The target is an outer membrane protein from Aliarcobacter butzleri.

Target sequence: MKKTLLKLTTATFLVATMAQAEMVLSVQGTNVEYMNENANGVGISWGFEKTLENKIYSSITFDFDYADIKNQALTGYSGNLKLGYSPLKDLNIYAIGSALTQSYNTTAYGFGYGGGISYNITNSIGLQAEYKTHTMTANSYEYDTSIATAGLKYSF

Starting nanobody, numbered sequentially along the chain: QVQLQESGGGLVQAGGSLRLSCAASGTSVSSSIMGWYRQAPGKERELVASIYPPGITNYADSVKGRFTISRDNAKNTVYLQMNSLKPEDTAVYYCAVSRRVRAGGDDRYDYWGQGTQVTVSS

A model of the two together, with the target as the first chain:
Amino acid sequence: MKKTLLKLTTATFLVATMAQAEMVLSVQGTNVEYMNENANGVGISWGFEKTLENKIYSSITFDFDYADIKNQALTGYSGNLKLGYSPLKDLNIYAIGSALTQSYNTTAYGFGYGGGISYNITNSIGLQAEYKTHTMTANSYEYDTSIATAGLKYSF
Amino acid sequence: QVQLQESGGGLVQAGGSLRLSCAASGTSVSSSIMGWYRQAPGKERELVASIYPPGITNYADSVKGRFTISRDNAKNTVYLQMNSLKPEDTAVYYCAVSRRVRAGGDDRYDYWGQGTQVTVSS
């Protein structure tokens, strides 16, 4: 009963928040740590964000990341929930909860967390930087992977 | 349960080559982090080379370009090909295995072999 009510309340809050949210699209440079390698790459992010009058910032995004390690693609798809605060006009600071699927020869799945900061330069264009770490499971082994991103955010 | 058996050590002249083997049982080398470590007399054990499940390899700076780690999944065996050997490569070489890649390359190896002696004479 309590867990079901909590899930319903959470879903209702997210829907109500996102109904008045702006759509966001980001293009990003990335650095991914994978299997003791660091690789530079690119990423895109799409989703929604909202800053409430009480300065609570929330967002949901879906990210795709690509990097090359040893001449082979490392790809990632993530779903991200972001919750934070807008301490100054146009500035957002937030924590991230994240689910990731990542592929390099084989596919792994995992969950992670991180944080980020964004600053709106104009009503439509902002800067964004994030860092996330995930614990991943692939068949019969586990690994940690991390990603740092920085880029431009476009709000509609 | 997991067992690692090293072989291929011996005495070799400087500039020579050796190939170490590590036969594994109780785990699959294709889904494990496999590592070669060495310990010279009076020194701490150090990582020489590692191979991760996707096939990514790492080497200590002192052996880059001279040593190659590889694996044969059908034989469940990991190899260390050591070329251009130097007297400072003299050590007991150990095979180790882990199933978890930790952040920042801080891997902890759960099982170790008994070691094989490599002696490089001038």

All structures and binding outcomes here come from computation, and none has been measured.

## Mutant 1: position 101

How does changing valine 101 to tryptophan alter the way the binder recognises the target? Predicted recognition worsens sharply.

Val101, in the binder's CDR3 loop, rests against target Met35 and Tyr143 and forms backbone hydrogen bonds with Glu142 and Asp144. Tryptophan keeps these and adds Glu33 and Asn36, but in the binder's CDR2 loop, Tyr52, Pro54 and Ile56 each lose a contact. The large ring may fit only at their expense.

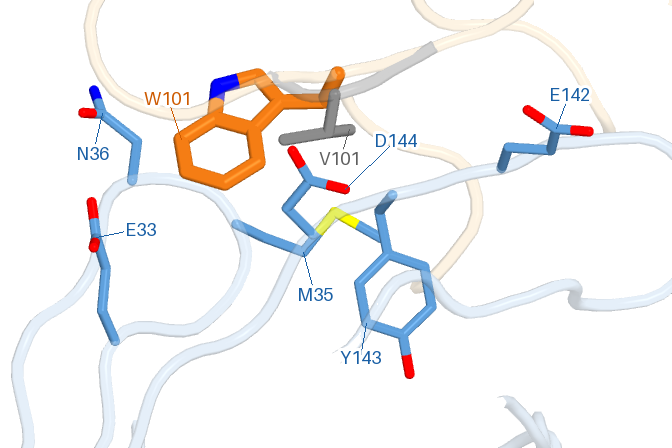
Valine 101 (gray) to tryptophan (orange), with target residues including Met35 and Tyr143 in blue. Throughout, dashed lines are the polar contacts of just the one model drawn; the description keeps to bonds found in a majority of the models.

## Mutant 2: positions 52 and 54

Say we engineer tyrosine 52 to glutamine and proline 54 to aspartate into the binder. Gain, loss, or no real change? A large predicted loss.

Originally, Tyr52 lies against target Met35 and Asn36, and Pro54 against Tyr34, Met35 and Tyr104. The mutant has no reliable docked position. Polar side chains probably suit this largely nonpolar patch poorly.

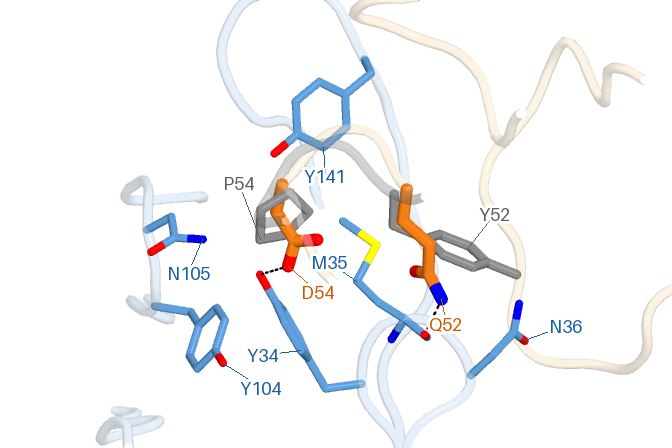
Tyrosine 52 to glutamine and proline 54 to aspartate, with target Tyr34, Met35, Asn36 and Tyr104.

## Mutant 3: positions 31 and 101

Is binding worse or better with serine 31 to alanine and valine 101 to asparagine? Worse, by prediction.

In CDR1, Ser31 hydrogen-bonds to target Ser140, as alanine still does through its backbone. Asn101 gains a hydrogen bond to target Asn36 but leaves Met35, and the same three CDR2 contacts vanish as with tryptophan. The new bond may be poor compensation for nonpolar packing.

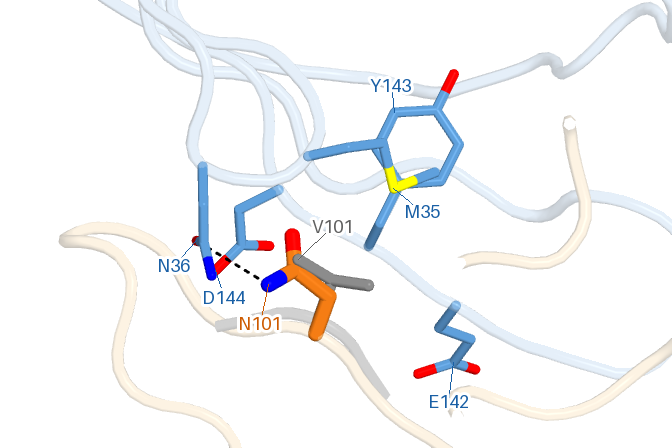
Valine 101 to asparagine, with target Met35, Asn36 and Tyr143.

## Mutant 4: position 52

Can I order tyrosine 52 to arginine without worrying about losing binding? No, predicted binding drops steeply.

This replacement alone leaves the model unable to place the binder with confidence. A flexible, charged chain seems a poor substitute for the ring against target Met35 and Asn36.

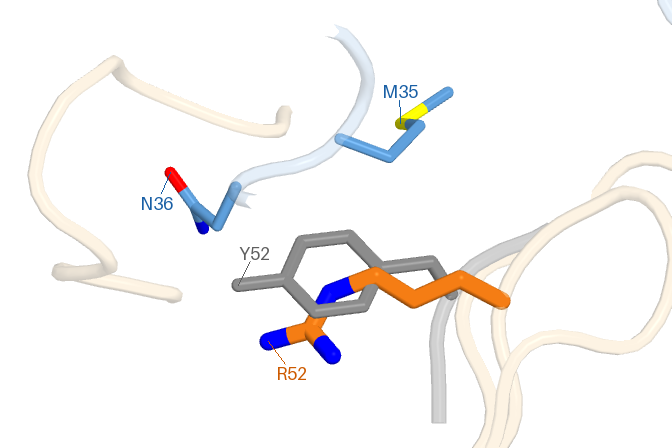
Tyrosine 52 to arginine, with target Met35 and Asn36.

## Mutant 5: positions 53, 100 and 101

What do proline 53 to arginine, arginine 100 to leucine and valine 101 to tyrosine do to recognition? It is predicted to worsen greatly.

In the working design, Pro53 sits against target Tyr141 and Arg100 forms salt bridges with Glu142 and Asp144. No dependable complex emerges for the mutant. Leucine cannot pair with those acids and tyrosine may crowd position 101, but the causes cannot be separated.

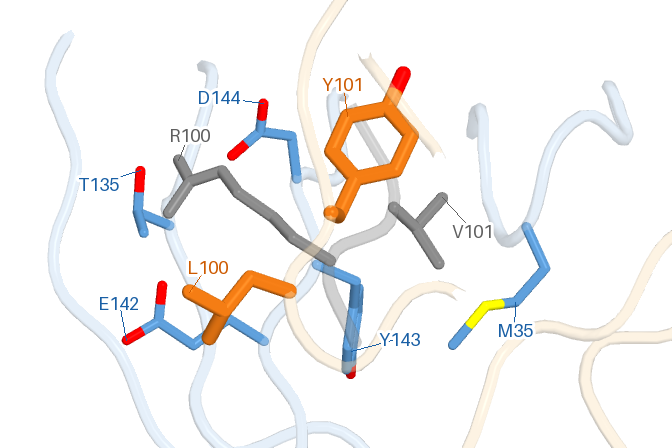
Valine 101 to tyrosine and arginine 100 to leucine, overlaid on the earlier design's pose, with target Met35, Glu142, Tyr143 and Asp144.

## Mutant 6: positions 56 and 101

Suppose we introduce isoleucine 56 to leucine and valine 101 to serine. Gain, loss, or no real change? A computed loss.

Ile56 touches target Tyr34, Met35, Glu37 and Tyr104. Leucine keeps only Tyr104, shifting to Ile69 and Lys70. Ser101 retains its backbone bonds but loses Met35, so both replacements withdraw from that methionine, a plausible cost.

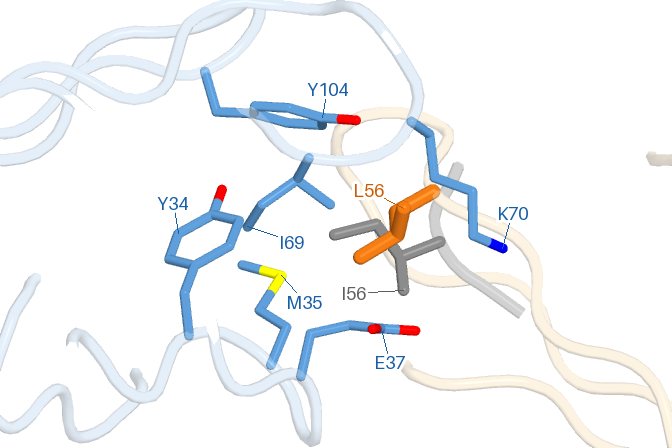
Isoleucine 56 to leucine, with target Tyr34, Met35, Ile69, Lys70 and Tyr104.

## Mutant 7: positions 31, 58 and 104

Is binding worse or better with serine 31 to alanine, asparagine 58 to threonine and glycine 104 to aspartate? The model expects worse.

This time Ala31 loses the hydrogen bond to target Ser140. Position 58 stays marginal. Binder Gly104 bonds through its backbone to target Glu33, whereas aspartate holds no lasting contact, perhaps because the two acids repel.

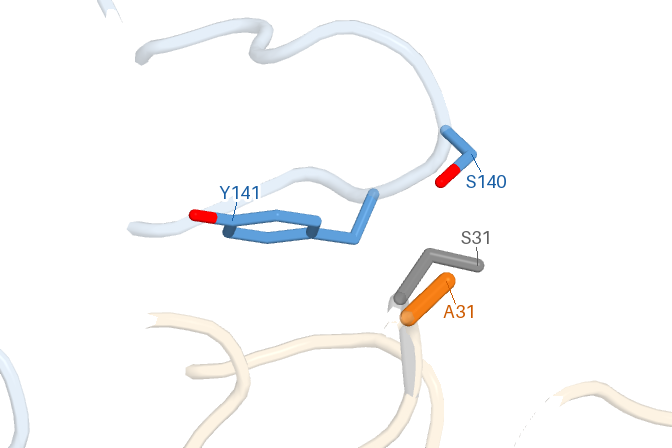
Serine 31 to alanine, with target Ser140 and Tyr141.

## Mutant 8: positions 56 and 101

Can I order isoleucine 56 to leucine with valine 101 to threonine and expect to keep binding? No, binding is predicted to drop.

Here Leu56 keeps all of isoleucine's partners and adds target Ile69 and Lys70. Thr101, however, only grazes the target and loses valine's backbone bonds. Threonine resembles valine in shape, so its polar hydroxyl is a likely culprit.

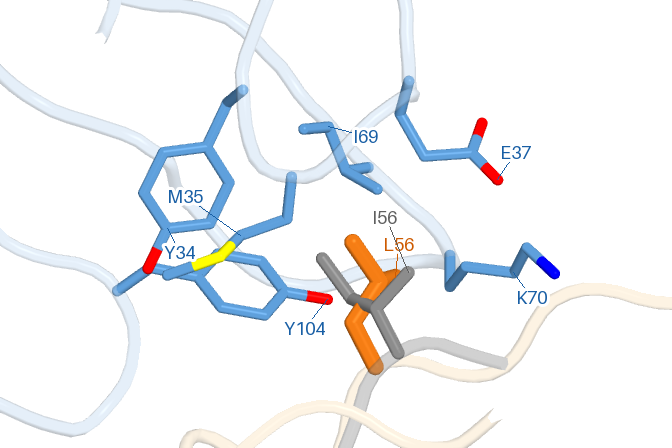
Isoleucine 56 to leucine, with target Met35, Glu37, Ile69 and Lys70.

## Mutant 9: positions 31 and 56

How do serine 31 to glutamine and isoleucine 56 to phenylalanine alter recognition? Predicted recognition improves, and this becomes the working design.

Gln31 trades the hydrogen bond to target Ser140 for packing against Tyr141. Phe56 keeps isoleucine's four partners and extends to Ile69 and Lys70. The broad ring plausibly covers this patch well, though either replacement could supply the gain.

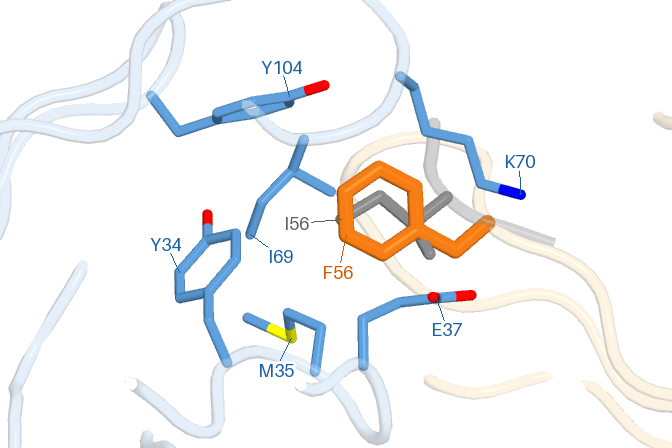
Isoleucine 56 to phenylalanine, with target Tyr34, Met35, Ile69, Lys70 and Tyr104.

## Mutant 10: positions 52, 54 and 56

Say we make tyrosine 52 to phenylalanine, proline 54 to threonine and phenylalanine 56 to leucine. Gain, loss, or no real change? A heavy loss in the model.

Each sheds target contacts: position 52 loses Asn36, position 54 loses Tyr34 and Met35, and position 56 loses Glu37. Even fairly mild replacements seem to add up to a looser CDR2 fit.

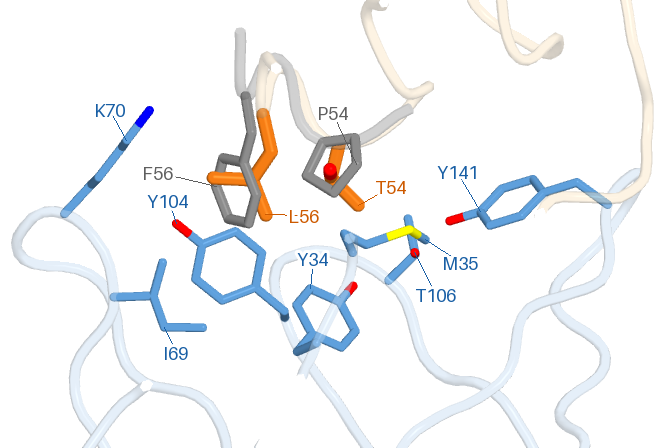
Phenylalanine 56 to leucine and proline 54 to threonine, with target Tyr34, Met35 and Tyr104.

## Mutant 11: positions 53, 100 and 104

Is binding worse or better with proline 53 to arginine, arginine 100 to lysine and glycine 104 to asparagine? Much worse, as computed.

The model finds no convincing arrangement, although lysine preserves the positive charge near target Glu142 and Asp144. Losing the rigid proline beside target Tyr141 may matter, as in mutant 5, but both mutants also replace Arg100.

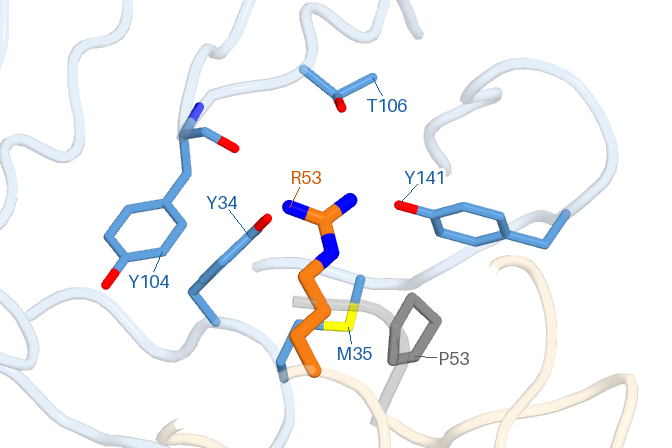
Proline 53 to arginine, overlaid on the earlier design's pose, with target Met35, Tyr104 and Tyr141.

## Mutant 12: positions 56, 100 and 105

Can I safely order phenylalanine 56 to isoleucine, arginine 100 to histidine and glycine 105 to valine? No, expected binding falls a long way.

Ile56 gives up target Ile69 and Lys70, and Val105 loses glycine's faint contacts. Histidine, shorter than arginine and mostly neutral, forms neither salt bridge. Two neighbouring backbone bonds to target Glu142 and Asp144 also disappear, suggesting that Arg100 helps hold CDR3 in place.

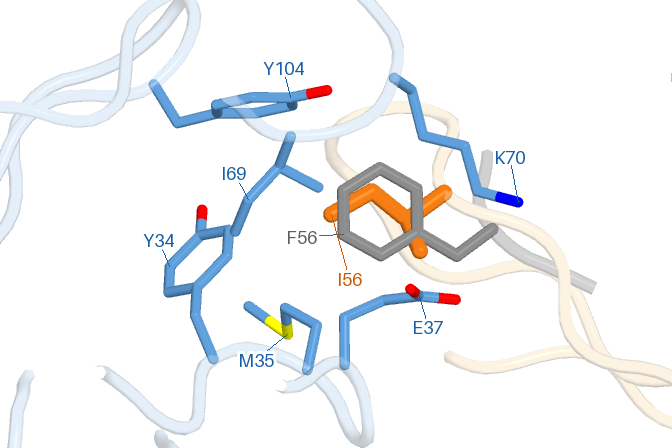
Phenylalanine 56 to isoleucine, with target Tyr34, Ile69, Lys70 and Tyr104.

## Mutant 13: position 101

How does valine 101 to isoleucine alter recognition? It improves in the prediction, and the replacement joins the working design.

Isoleucine keeps valine's packing and backbone bonds and also reaches target Tyr141, while binder Pro53 gains Met35. One extra carbon on a branched, nonpolar side chain appears to fill the space without disturbing CDR2.

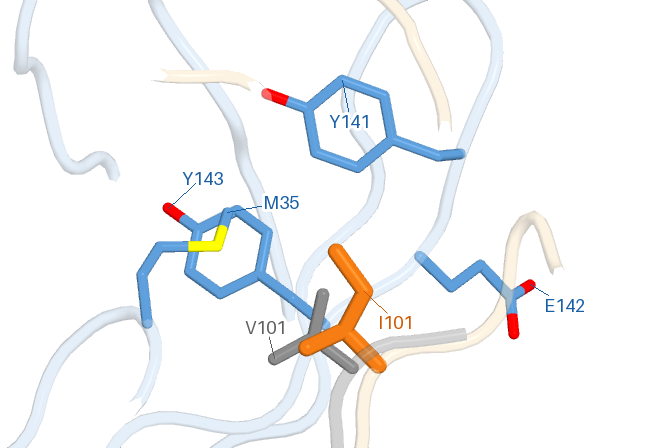
Valine 101 to isoleucine, with target Met35, Tyr141 and Tyr143.

## Mutant 14: positions 52, 56 and 105

Suppose we engineer tyrosine 52 to arginine, phenylalanine 56 to isoleucine and glycine 105 to proline. Gain, loss, or no real change? A large computed loss.

Both CDR2 rings that meet target Met35 are gone, and the binder's placement becomes uncertain. Arg52 had this effect alone, so the result says little about the other two replacements.

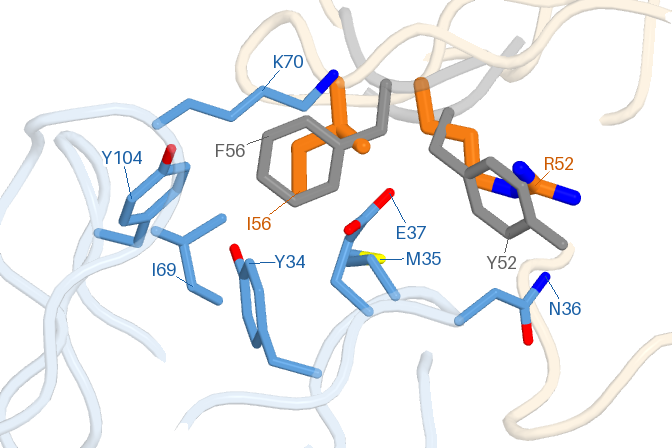
Phenylalanine 56 to isoleucine and tyrosine 52 to arginine, with target Met35, Asn36 and Tyr104.

## Mutant 15: positions 102, 104 and 106

Is binding worse or better with arginine 102 to phenylalanine, glycine 104 to lysine and aspartate 106 to tyrosine? Better, by prediction, and all three enter the working design.

By now binder Gly104 only brushes target Glu33 and Asn36. Lysine restores the backbone bond to Glu33 and leans on Asn36, and its charge may suit this acidic area. Position 102 still just skims target Asp144 and position 106 has no steady contact, so contacts cannot explain any share they have in the gain.

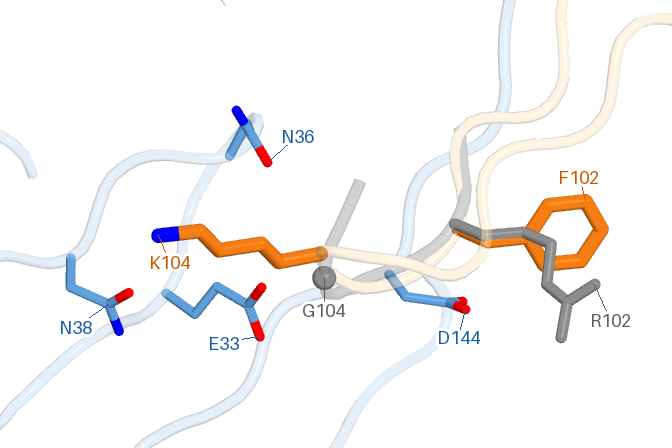
Glycine 104 to lysine and arginine 102 to phenylalanine, with target Glu33, Asn36 and Asp144.

## Mutant 16: positions 56 and 103

Can I order phenylalanine 56 to tyrosine and alanine 103 to glycine without risking binding? No, modelled binding drops sharply.

No trustworthy complex is predicted. Phe56 contacts six target residues, which may leave little room for a hydroxyl. Ala103 hardly touches the target, though glycine could loosen CDR3.

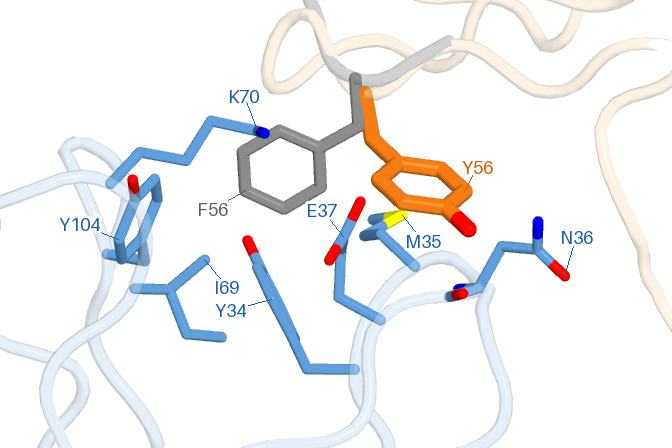
Phenylalanine 56 to tyrosine, overlaid on the earlier design's pose, with target Tyr34, Ile69, Lys70 and Tyr104.

## Mutant 17: positions 56 and 100

How do phenylalanine 56 to tyrosine and arginine 100 to glutamate alter recognition? Predicted recognition worsens severely.

Again the binder cannot be placed reliably. Glutamate would put a like charge where Arg100 pairs with target Glu142. Tyr56 is suspect for a second time, but is never tested alone.

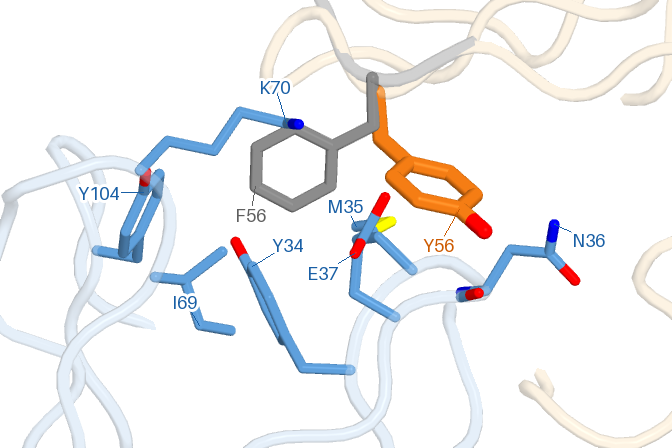
Phenylalanine 56 to tyrosine, overlaid on the earlier design's pose, with target Met35, Glu37, Ile69 and Tyr104.

## What the target wants

The best design is mutant 15, carrying Gln31, Phe56, Ile101, Phe102, Lys104 and Tyr106. It is predicted to bind far better than the starting nanobody, with a confidently modelled interface.

Final sequence: QVQLQESGGGLVQAGGSLRLSCAASGTSVSQSIMGWYRQAPGKERELVASIYPPGFTNYADSVKGRFTISRDNAKNTVYLQMNSLKPEDTAVYYCAVSRRIFAKGYDRYDYWGQGTQVTVSS

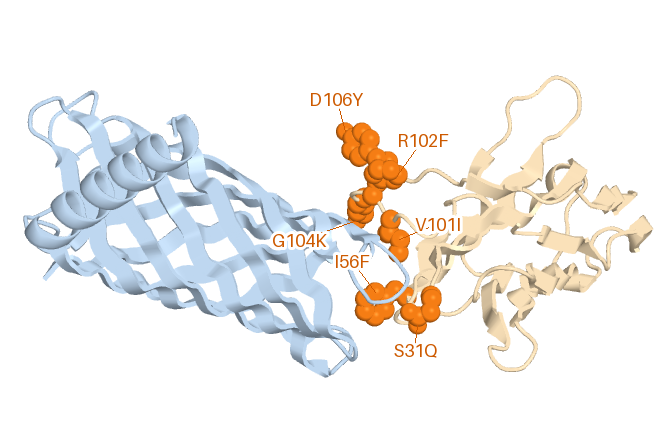
The final complex, with the target pale blue, the binder pale orange and side chains that differ from the start as orange spheres.

The predictions favor rings and nonpolar side chains around target Met35. In CDR2, that means Tyr52, Pro53, Pro54 and Phe56, the last stretching from target Tyr34 to Ile69, Lys70 and Tyr104. In CDR3, they favor a medium, branched hydrocarbon at 101, isoleucine above valine, with backbone bonds to target Glu142 and Asp144.

They also favor positive charge near the target's acids, with Arg100 at Glu142 and, less certainly, Lys104 near Glu33. Gln31 beside target Ser140 and Tyr141 is compatible, though its own contribution is unknown.

The clearest things to avoid are arginine at 52 and tryptophan at 101. Evidence from combined replacements also weighs against polar residues at 54 or 101, tyrosine at 56, aspartate at 104, and replacing Pro53 or Arg100.